# Mutating an antibody Fv against a cytochrome b5 heme-binding domain protein

The target was a cytochrome b5 heme-binding domain-containing protein from Rhabditida.

Target sequence: MTNEKYFSIDEVNLHKYPDDIWLIKDGKVYNLTCYYKSHPGGDAMLKYAGKDISIVINNVVAHGFSREFIENKLSELYIGKIK

Starting Fv, numbered sequentially along each chain: VH: QVQLQESGPGLVKPSETLSLTCTVSGGSISSSSYSWGWIRQPPGKGLEWIGSIYSNGNTLYNPSLKSRVTISVDTSKNQFSLKMNSMTAADTAVYYCARGYGGDEFDLFAFLSSYFDYWGQGTLVTVSS VL: QSALTQPPSVSGAPGQRVAISCTGSSANTGGLYLIHWYQQLPRTAPKLLIYGDSKRPSGVPDRFSGSQSGTSASLVITGLQPEDEADYFCQSFDTISLAQVFGTGTKVTVL

Co-folded model of the target and the binder:
């Protein structure tokens, strides 16, 4: 994709199922569907599906998780921004 | 089947350092699928998570205890350990080691949903002069 | 005080249904994190009973079930048996204390 895509929060909230999982972080939208299928923590991903996880991620980074590592992983799944 | 066993002193003097070791058998402590935790239970009270060590080397601690706790691993002995400084009578408890789910920073969501599927039998640590 | 509150005790006769609630001190545990449950028999270590809100590990009877709705989670025991007399704890990650947190515990008595 050469153009930036924009989504409403309501659009992202529709993507909350095992075969169609989107998340919001810091105004950015990510498609985790393929990551969910291969990830052992998939139940946790489904619980957060269609939601903004920024506060949760900031909390775990405060406990020593690498922000750079988390953001590098998420960058592979980026699909657009919140309006 | 994985088994965990705590070992260490049952009596610690006030202000001294507690040192406990958990020996893992029937599985590898180096497995990227699991994390390794310490939980304590004061007599007649509930459970308190102390901290966990993950396969990526991250150690996460209960913030209420973080300033005096260190968790480490010895892969050659298939063991992980707890050190807790500045012990007081309030630290008297049964100390459990346990296996948790989730192994590295890549498994962020597994960390957020962590549970403990195998527990050691626990060891009573009394803090008394 | 724990971020996860449970009733101190519940009781039932053999064969009856009992339910144990697990309630966060705020909305922070009620919709975003998975709840797990442990059984602790007298003078023994806790044993994982339910994980991921509702999943049972191998070997846990199907008379134990878990669920979550809103700000609260529930463990249900149907067909209550004498060996179910134990302490039960819920557990979740808590964004306020930034820790894995166990509930206050519930003693189940079989009458």
């Amino acid at each position: 994709m050469t153009n930036e895509k924009y989504f409403s929060i309501d659009e992202v909230n529709l993507h909350k199922y095992p075969d169609d999982i989107w998340l919001i972080k810091d105004g950015k939208v990510y498609n985790l569907t393929c990551y969910y299928k291969s990830h052992p923590g998939g139940d946790a991903m489904l619980k957060y599906a269609g939601k903004d996880i920024s506060i949760v991620i900031n909390n775990v980074v405060a406990h020593g998780f690498s922000r750079e590592f988390i953001e590098n992983k998420l960058s592979e799944l980026y699909i657009g921004k919140i309006k | 089947q994985v088994q965990l066993q705590e070992s260490g002193p049952g009596l610690v003097k006030p202000s001294e350092t507690l040192s406990l070791t958990c020996t893992v058998s029937g599985g590898s402590i180096s497995s990227s699928s699991y994390s390794w935790g310490w939980i304590r239970q004061p007599p007649g009270k509930g459970l308190e998570w102390i901290g966990s060590i993950y396969s990526n080397g991250n150690t996460l601690y209960n913030p209420s205890l973080k300033s005096r706790v260190t968790i480490s691993v010895d892969t050659s002995k298939n063991q992980f350990s707890l050190k807790m400084n500045s012990m007081t009578a309030a630290d008297t408890a049964v100390y459990y080691c346990a296996r948790g789910y989730g192994g590295d920073e890549f498994d962020l969501f597994a960390f957020l949903s962590s549970y403990f599927d195998y527990w050691g039998q626990g060891t009573l640590v009394t803090v008394s002069s | 005080q724990s971020a996860l509150t449970q009733p101190p005790s519940v009781s039932g006769a053999p064969g009856q249904r009992v339910a144990i609630s697990c309630t966060g001190s705020s909305a922070n545990t009620g919709g975003l994190y998975l709840i797990h449950w442990y059984q602790q028999l007298p003078r023994t270590a806790p044993k994982l009973l339910i994980y991921g809100d509702s999943k049972r590990p191998s070997g846990v009877p199907d008379r134990f079930s878990g669920s979550q709705s809103g700000t609260s989670a529930s463990l249900v025991i149907t067909g209550l048996q004498p060996e179910d007399e134990a302490d039960y704890f819920c557990q979740s990650f808590d964004t306020i204390s930034l820790a894995q947190v166990f509930g206050t515990g519930t003693k189940v008595t079989v009458l």

All structures and binding outcomes here came from computational predictions of the complex, and none was measured.

## Light Y33R

Light Tyr33, in CDR-L1, originally rested against target Tyr48. With Y33R, the predicted affinity rose, and this variant became the current lead.

Arg33 made a backbone hydrogen bond to target Lys47. Elsewhere, heavy Phe109 gained contact with target Gly41, and light Leu98 with target Val60. The arginine formed no salt bridge, so the benefit may have come from a small change in how the loops sat.

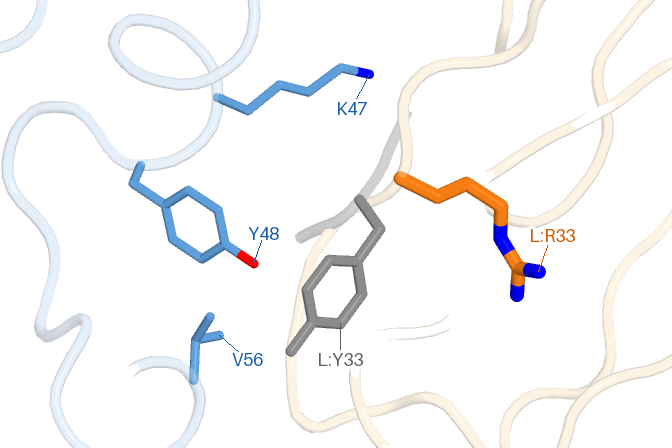
Light Y33R, with the old side chain in gray, the new one in orange, and target Lys47, Tyr48 and Val56 in blue. Dashes in these pictures mark polar contacts in a single prediction; the text counts only contacts that most of the models share.

## Heavy L108A + F109S

In CDR-H3, heavy Leu108 touched target Ile57 and Val60, while heavy Phe109 sat among target Leu23, Leu32, Gly41, Ala44, Met45 and Ile53. Relative to the current lead, L108A + F109S seemed to disfavor complex formation in the prediction, and the pair was dropped.

The variant could not be placed reliably on the target. Shrinking both side chains probably gave up too much hydrophobic burial, though their shares of the loss could not be separated.

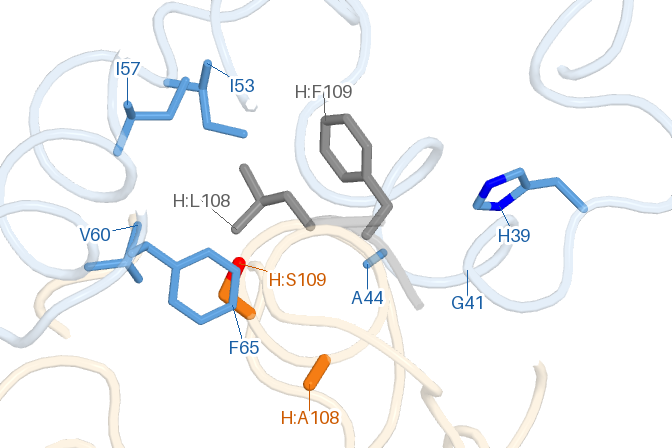
Heavy L108A + F109S laid onto the earlier pose, near target Ala44, Ile53, Ile57 and Val60.

## Light L34R

Light Leu34 in CDR-L1 lay against target Asp43, Ala44 and Lys47. Predicted binding after L34R was far worse than that of the current lead, so leucine stayed.

No trustworthy pose emerged. Although target Asp43 offered a possible charge partner, arginine may have fitted this spot poorly or been repelled by target Lys47.

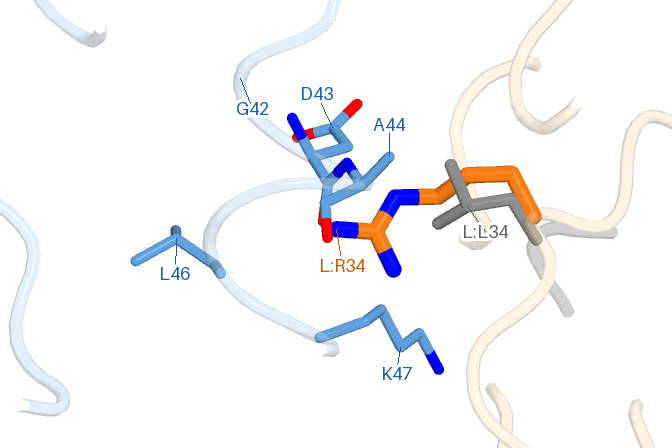
Light L34R superimposed on the earlier pose, beside target Asp43, Ala44 and Lys47.

## Heavy A110L

Heavy Ala110 in CDR-H3 contacted target Pro40. Versus the current lead, the A110L variant was predicted to be a much weaker binder and was discarded.

Its binding geometry was uncertain. A plausible explanation was that leucine needed more room than the target loop around Pro40 allowed, displacing CDR-H3.

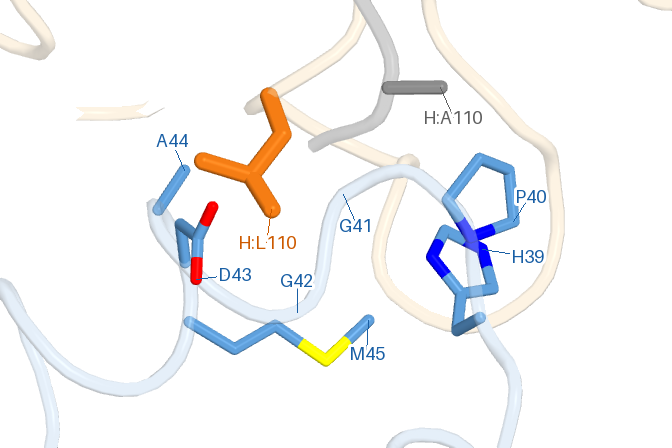
Heavy A110L laid onto the earlier pose, with target residues His39 through Met45.

## Heavy F109W

Heavy Phe109 occupied the largely hydrophobic pocket formed by target Leu23, Leu32, Gly41, Ala44, Met45 and Ile53. The modelled interaction with the target was essentially unaffected by F109W, and the current lead kept phenylalanine.

Trp109 retained those contacts and added target His39, while light Arg33 lost its backbone hydrogen bond to target Lys47. The pocket apparently had room for a larger ring, with no net gain in this background.

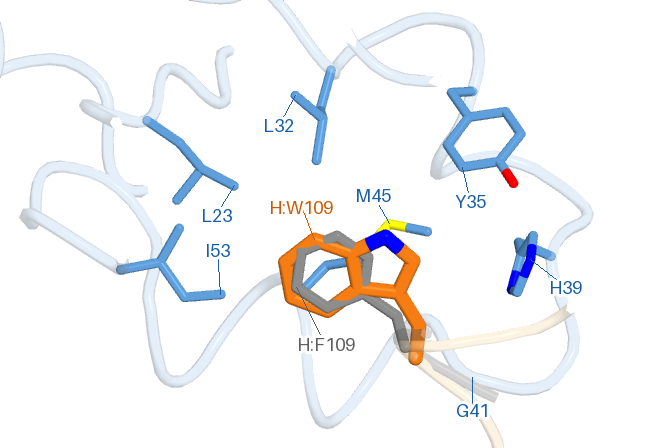
Heavy F109W among target Leu23, Leu32, Tyr35, His39, Met45 and Ile53.

## Heavy N58L

Heavy Asn58 in CDR-H2 had no consistent contact with the target. With N58L, the computed affinity went up, and the mutation was carried forward.

Leu58 packed against target Phe65. Replacing a polar amide with a nonpolar side chain probably helped bury that aromatic ring.

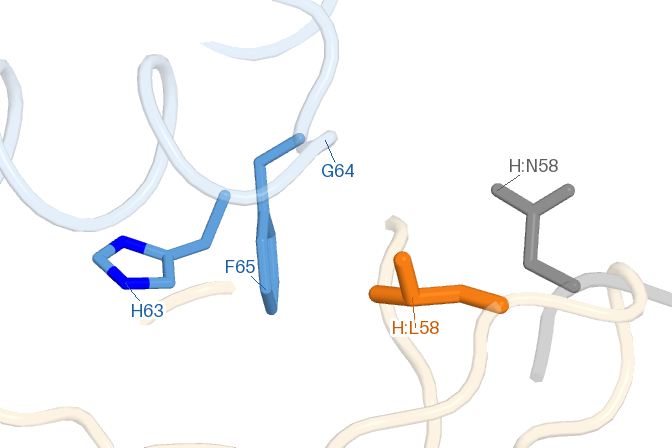
Heavy N58L next to target His63, Gly64 and Phe65.

## Light R33H

By now, light Arg33 only grazed target Lys47. Relative to the current lead, R33H was predicted to disfavor complex formation, so arginine remained.

His33 made similarly marginal contact, but neighboring light Leu32 lost its packing against target Lys47. Since arginine had outperformed both tyrosine and histidine, this position may have acted indirectly, through the shape of CDR-L1.

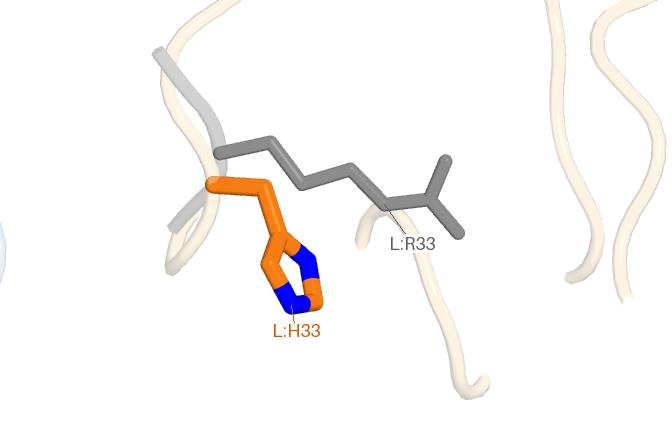
Light R33H, with no target residue near enough to be drawn.

## Light L32E

Light Leu32 in CDR-L1 leaned on target Lys47. Binding after L32E was expected to be better than that of the current lead, and this variant took its place.

Glu32 formed a salt bridge with the same lysine. Leucine could only cover the lysine's hydrocarbon stem, so pairing with its charged tip was the likely advantage.

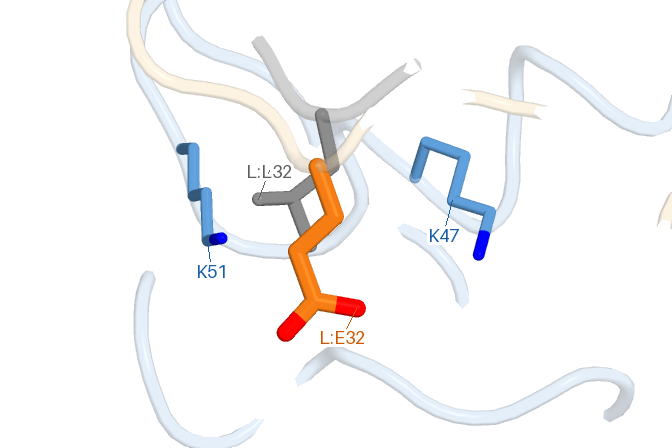
Light L32E with target Lys47 and Lys51.

## Heavy L58N

Heavy Leu58 now touched target Gly64 and Phe65, and L58N restored the starting residue. Versus the current lead, this variant was a far weaker binder in the prediction, so leucine was retained.

Asn58 still reached target Phe65, and heavy Leu60 gained contact with it, so the contacts alone did not explain the size of the drop. Still, both directions of the swap favored leucine, consistent with a preference for nonpolar surface here.

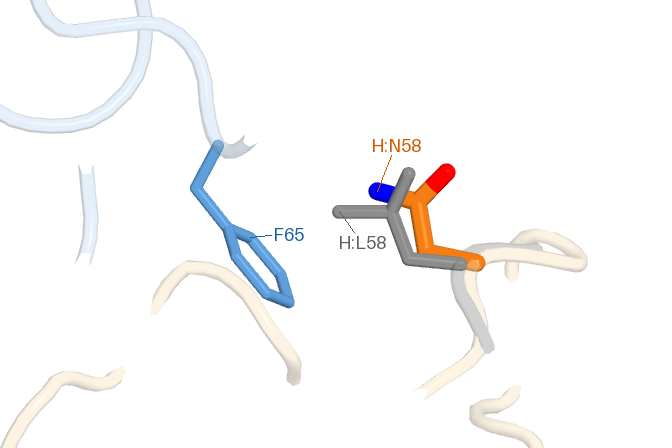
Heavy L58N near target Phe65, with the old binder laid onto the new pose.

## Heavy L60F

Heavy Leu60 in CDR-H2 sat against target His63. The predicted interaction suffered with L60F, and the mutation was left out.

Phe60 no longer packed against that histidine and merely brushed target Val60. The rigid ring probably could not settle where the smaller leucine had fitted.

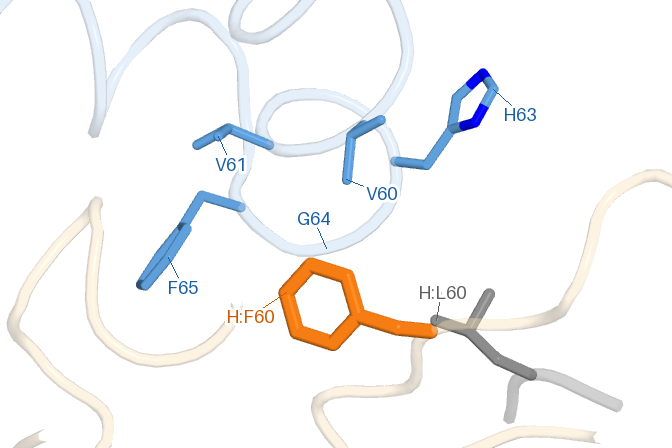
Heavy L60F with target Val60, His63 and Phe65.

## Heavy Y101D + light E32D

Heavy Tyr101 in CDR-H3 contacted target Gly41, and light Glu32 held its salt bridge to target Lys47. With Y101D + E32D, the modelled affinity fell, and neither mutation was kept.

Heavy Asp101 found no stable partner, while light Asp32 only skimmed target Lys47 and Lys51. Light framework residue Gln68 gained a hydrogen bond to target Lys47, and heavy Leu108 lost contact with target Val60. Aspartate may have been too short for the salt bridge, but losing the tyrosine could also have caused the decline.

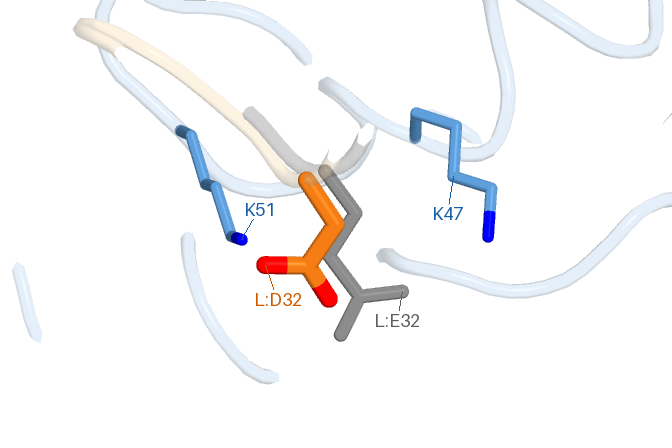
Light E32D beside target Lys47 and Lys51.

## Light E32W

This time, light Glu32, the salt-bridge partner of target Lys47, was changed alone. Relative to the current lead, E32W appeared to make the computed complex less favorable, so glutamate stayed.

Trp32 packed against the lysine, which also gained a hydrogen bond from light Gln68. As with leucine at this position, neutral packing seemed to be worth less than a complementary charge.

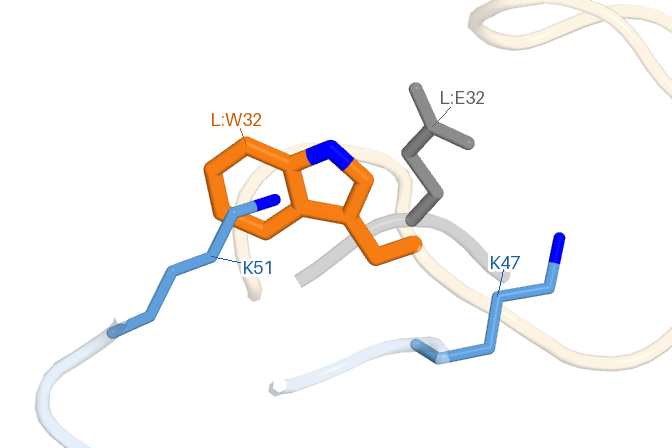
Light E32W with target Lys47 and Lys51.

## Heavy F109V

Heavy Phe109 was surrounded by target Leu23, Leu32, Ala44, Met45 and Ile53. Predicted binding after F109V was much poorer than that of the current lead, and the variant was set aside.

No dependable pose was found. Given that tryptophan had been tolerated, hydrophobicity alone seemed insufficient: the short, branched valine probably could not fill the pocket as an aromatic ring did.

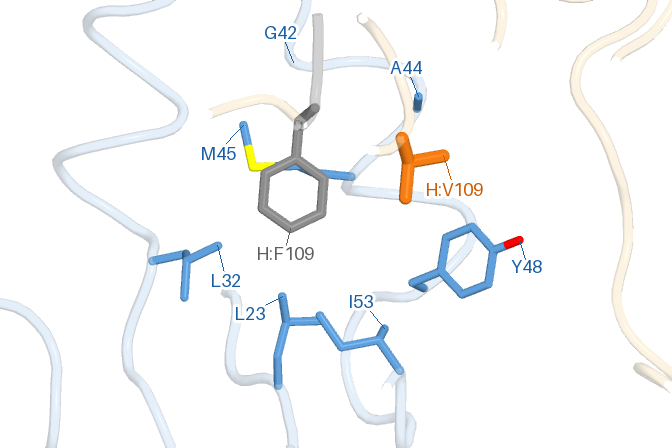
Heavy F109V with target Leu23, Leu32, Ala44, Met45, Tyr48 and Ile53.

## Light L98F

Light Leu98 in CDR-L3 touched target Val60 and His63. Versus the current lead, the L98F variant was predicted to be about as good a binder, and it was not adopted.

Phe98 kept those contacts and added target Asn59, while light Gln68 gained a hydrogen bond to target Lys47. This patch apparently accepted either hydrophobic side chain without rewarding the extra contact.

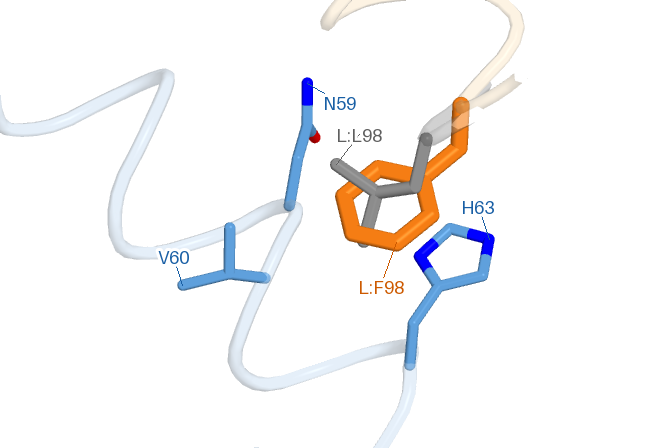
Light L98F alongside target Asn59, Val60 and His63.

## Heavy L112Y

Heavy Leu112 in CDR-H3 rested on target Val56. The computed interaction suffered badly with L112Y, so leucine was kept.

Tyr112 looked good locally, touching target Tyr48 and Val56 and hydrogen bonding to target Asn59. However, contacts shifted along the loop. Heavy Asp107 lost its hydrogen bond to target His39, heavy Glu105 left target Phe65, and heavy Leu108 traded target Ile57 for Ile70. Heavy Phe109 picked up target Tyr48 and Val56. The bulkier residue may have pushed CDR-H3 into a poorer overall fit.

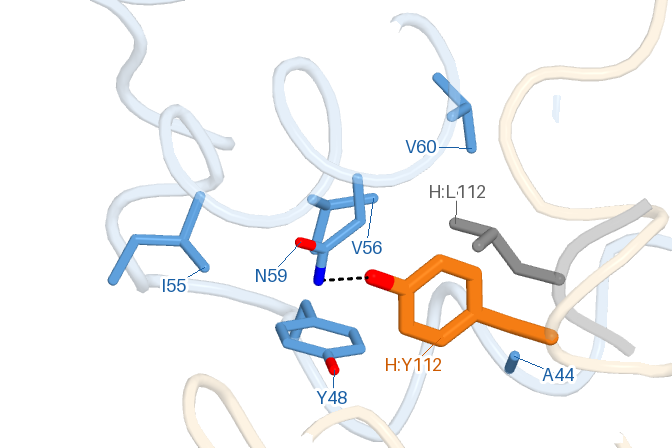
Heavy L112Y near target Tyr48, Val56 and Asn59.

## Heavy F109W + light D53E

Heavy Phe109 still contacted target Leu23, Leu32, Ala44, Met45 and Ile53, and light Asp53 in CDR-L2 formed a salt bridge with target Lys47. With F109W + D53E, the predicted affinity rose, and both mutations entered the current lead.

Heavy Trp109 extended the pocket contacts to target Tyr35 and Tyr48, and light Glu53 preserved the salt bridge. Light Glu32 exchanged its own bridge for a backbone-to-backbone hydrogen bond with target Lys47. Heavy Glu105 and Phe111 lost contact with target Phe65 and Val60, respectively.

Fuller pocket packing and the longer acid's reach could both have helped. F109W had been neutral in an earlier background and D53E was never tested alone, so neither could take the credit.

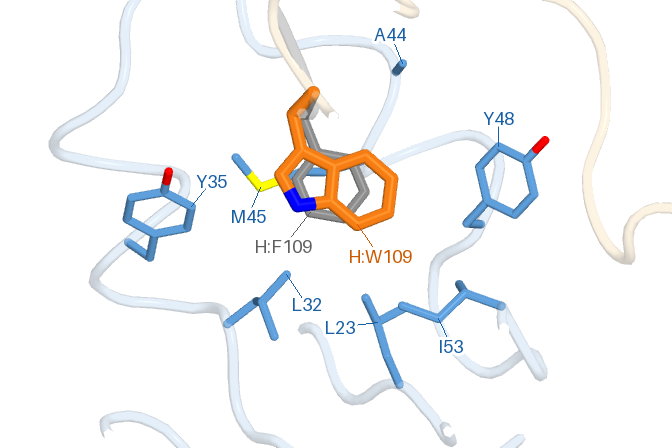
Heavy F109W among target Leu23, Leu32, Tyr35, Met45, Tyr48 and Ile53.

## Heavy F111I

Heavy Phe111 in CDR-H3 packed against target Phe65. Relative to the current lead, F111I seemed to disfavor formation of the modelled complex, and it was dropped.

Ile111 still touched target Phe65. Heavy Leu60 gained contact with that ring and heavy Leu112 with target Tyr48, but light Thr29 lost target Val56 and light Glu32 lost its backbone bond to target Lys47. The cost may have come from weaker packing without the aromatic ring, or from the loosened CDR-L1.

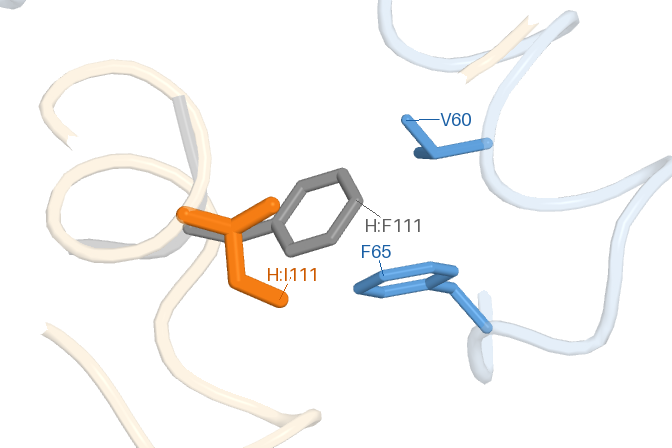
Heavy F111I with target Val60 and Phe65.

## The final design and what the target wanted

The best design carried heavy N58L + F109W and light L32E + Y33R + D53E. It was predicted to bind far better than the starting Fv, although confidence in its interface was only moderate.

Final sequence: VH: QVQLQESGPGLVKPSETLSLTCTVSGGSISSSSYSWGWIRQPPGKGLEWIGSIYSNGLTLYNPSLKSRVTISVDTSKNQFSLKMNSMTAADTAVYYCARGYGGDEFDLWAFLSSYFDYWGQGTLVTVSS VL: QSALTQPPSVSGAPGQRVAISCTGSSANTGGERLIHWYQQLPRTAPKLLIYGESKRPSGVPDRFSGSQSGTSASLVITGLQPEDEADYFCQSFDTISLAQVFGTGTKVTVL

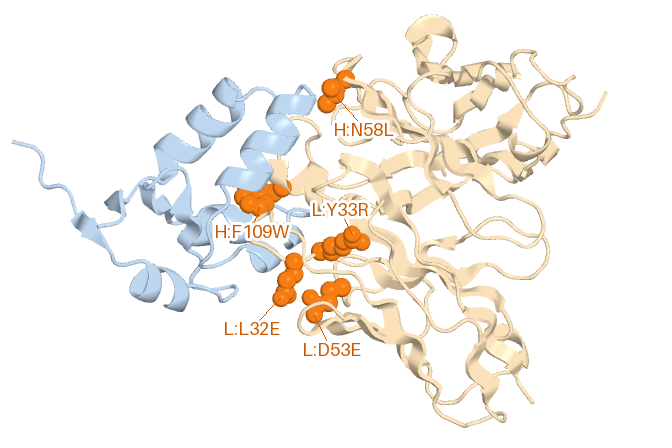
The whole final complex, with the target in pale blue, the binder in pale orange, and side chains that differ from the start as orange spheres.

The predictions favored a large aromatic residue at heavy 109, filling the pocket around target Leu23, Leu32, Met45 and Ile53. Nearby, they favored a small alanine at heavy 110, phenylalanine at heavy 111 against target Phe65, and leucine at heavy 112 against target Val56. Heavy Asp107 and Leu108 contacted target His39 and Val60, though neither was mutated alone. On the target's His63 and Phe65 patch, leucine was preferred at heavy 58 and 60, while light 98 accepted leucine or phenylalanine.

Around target Lys47, the favored arrangement had glutamate at light 32, arginine at light 33, leucine at light 34 and an acid at light 53, where glutamate did well together with heavy Trp109.

The predictions argued against shrinking the heavy 109 anchor, removing the ring at heavy 111, adding bulk at heavy 60, 110 or 112, and returning heavy 58 to a polar amide. On the light chain, the changes to avoid were a hydrophobic residue at 32, tyrosine or histidine at 33, and arginine at 34, beside the target's lysine.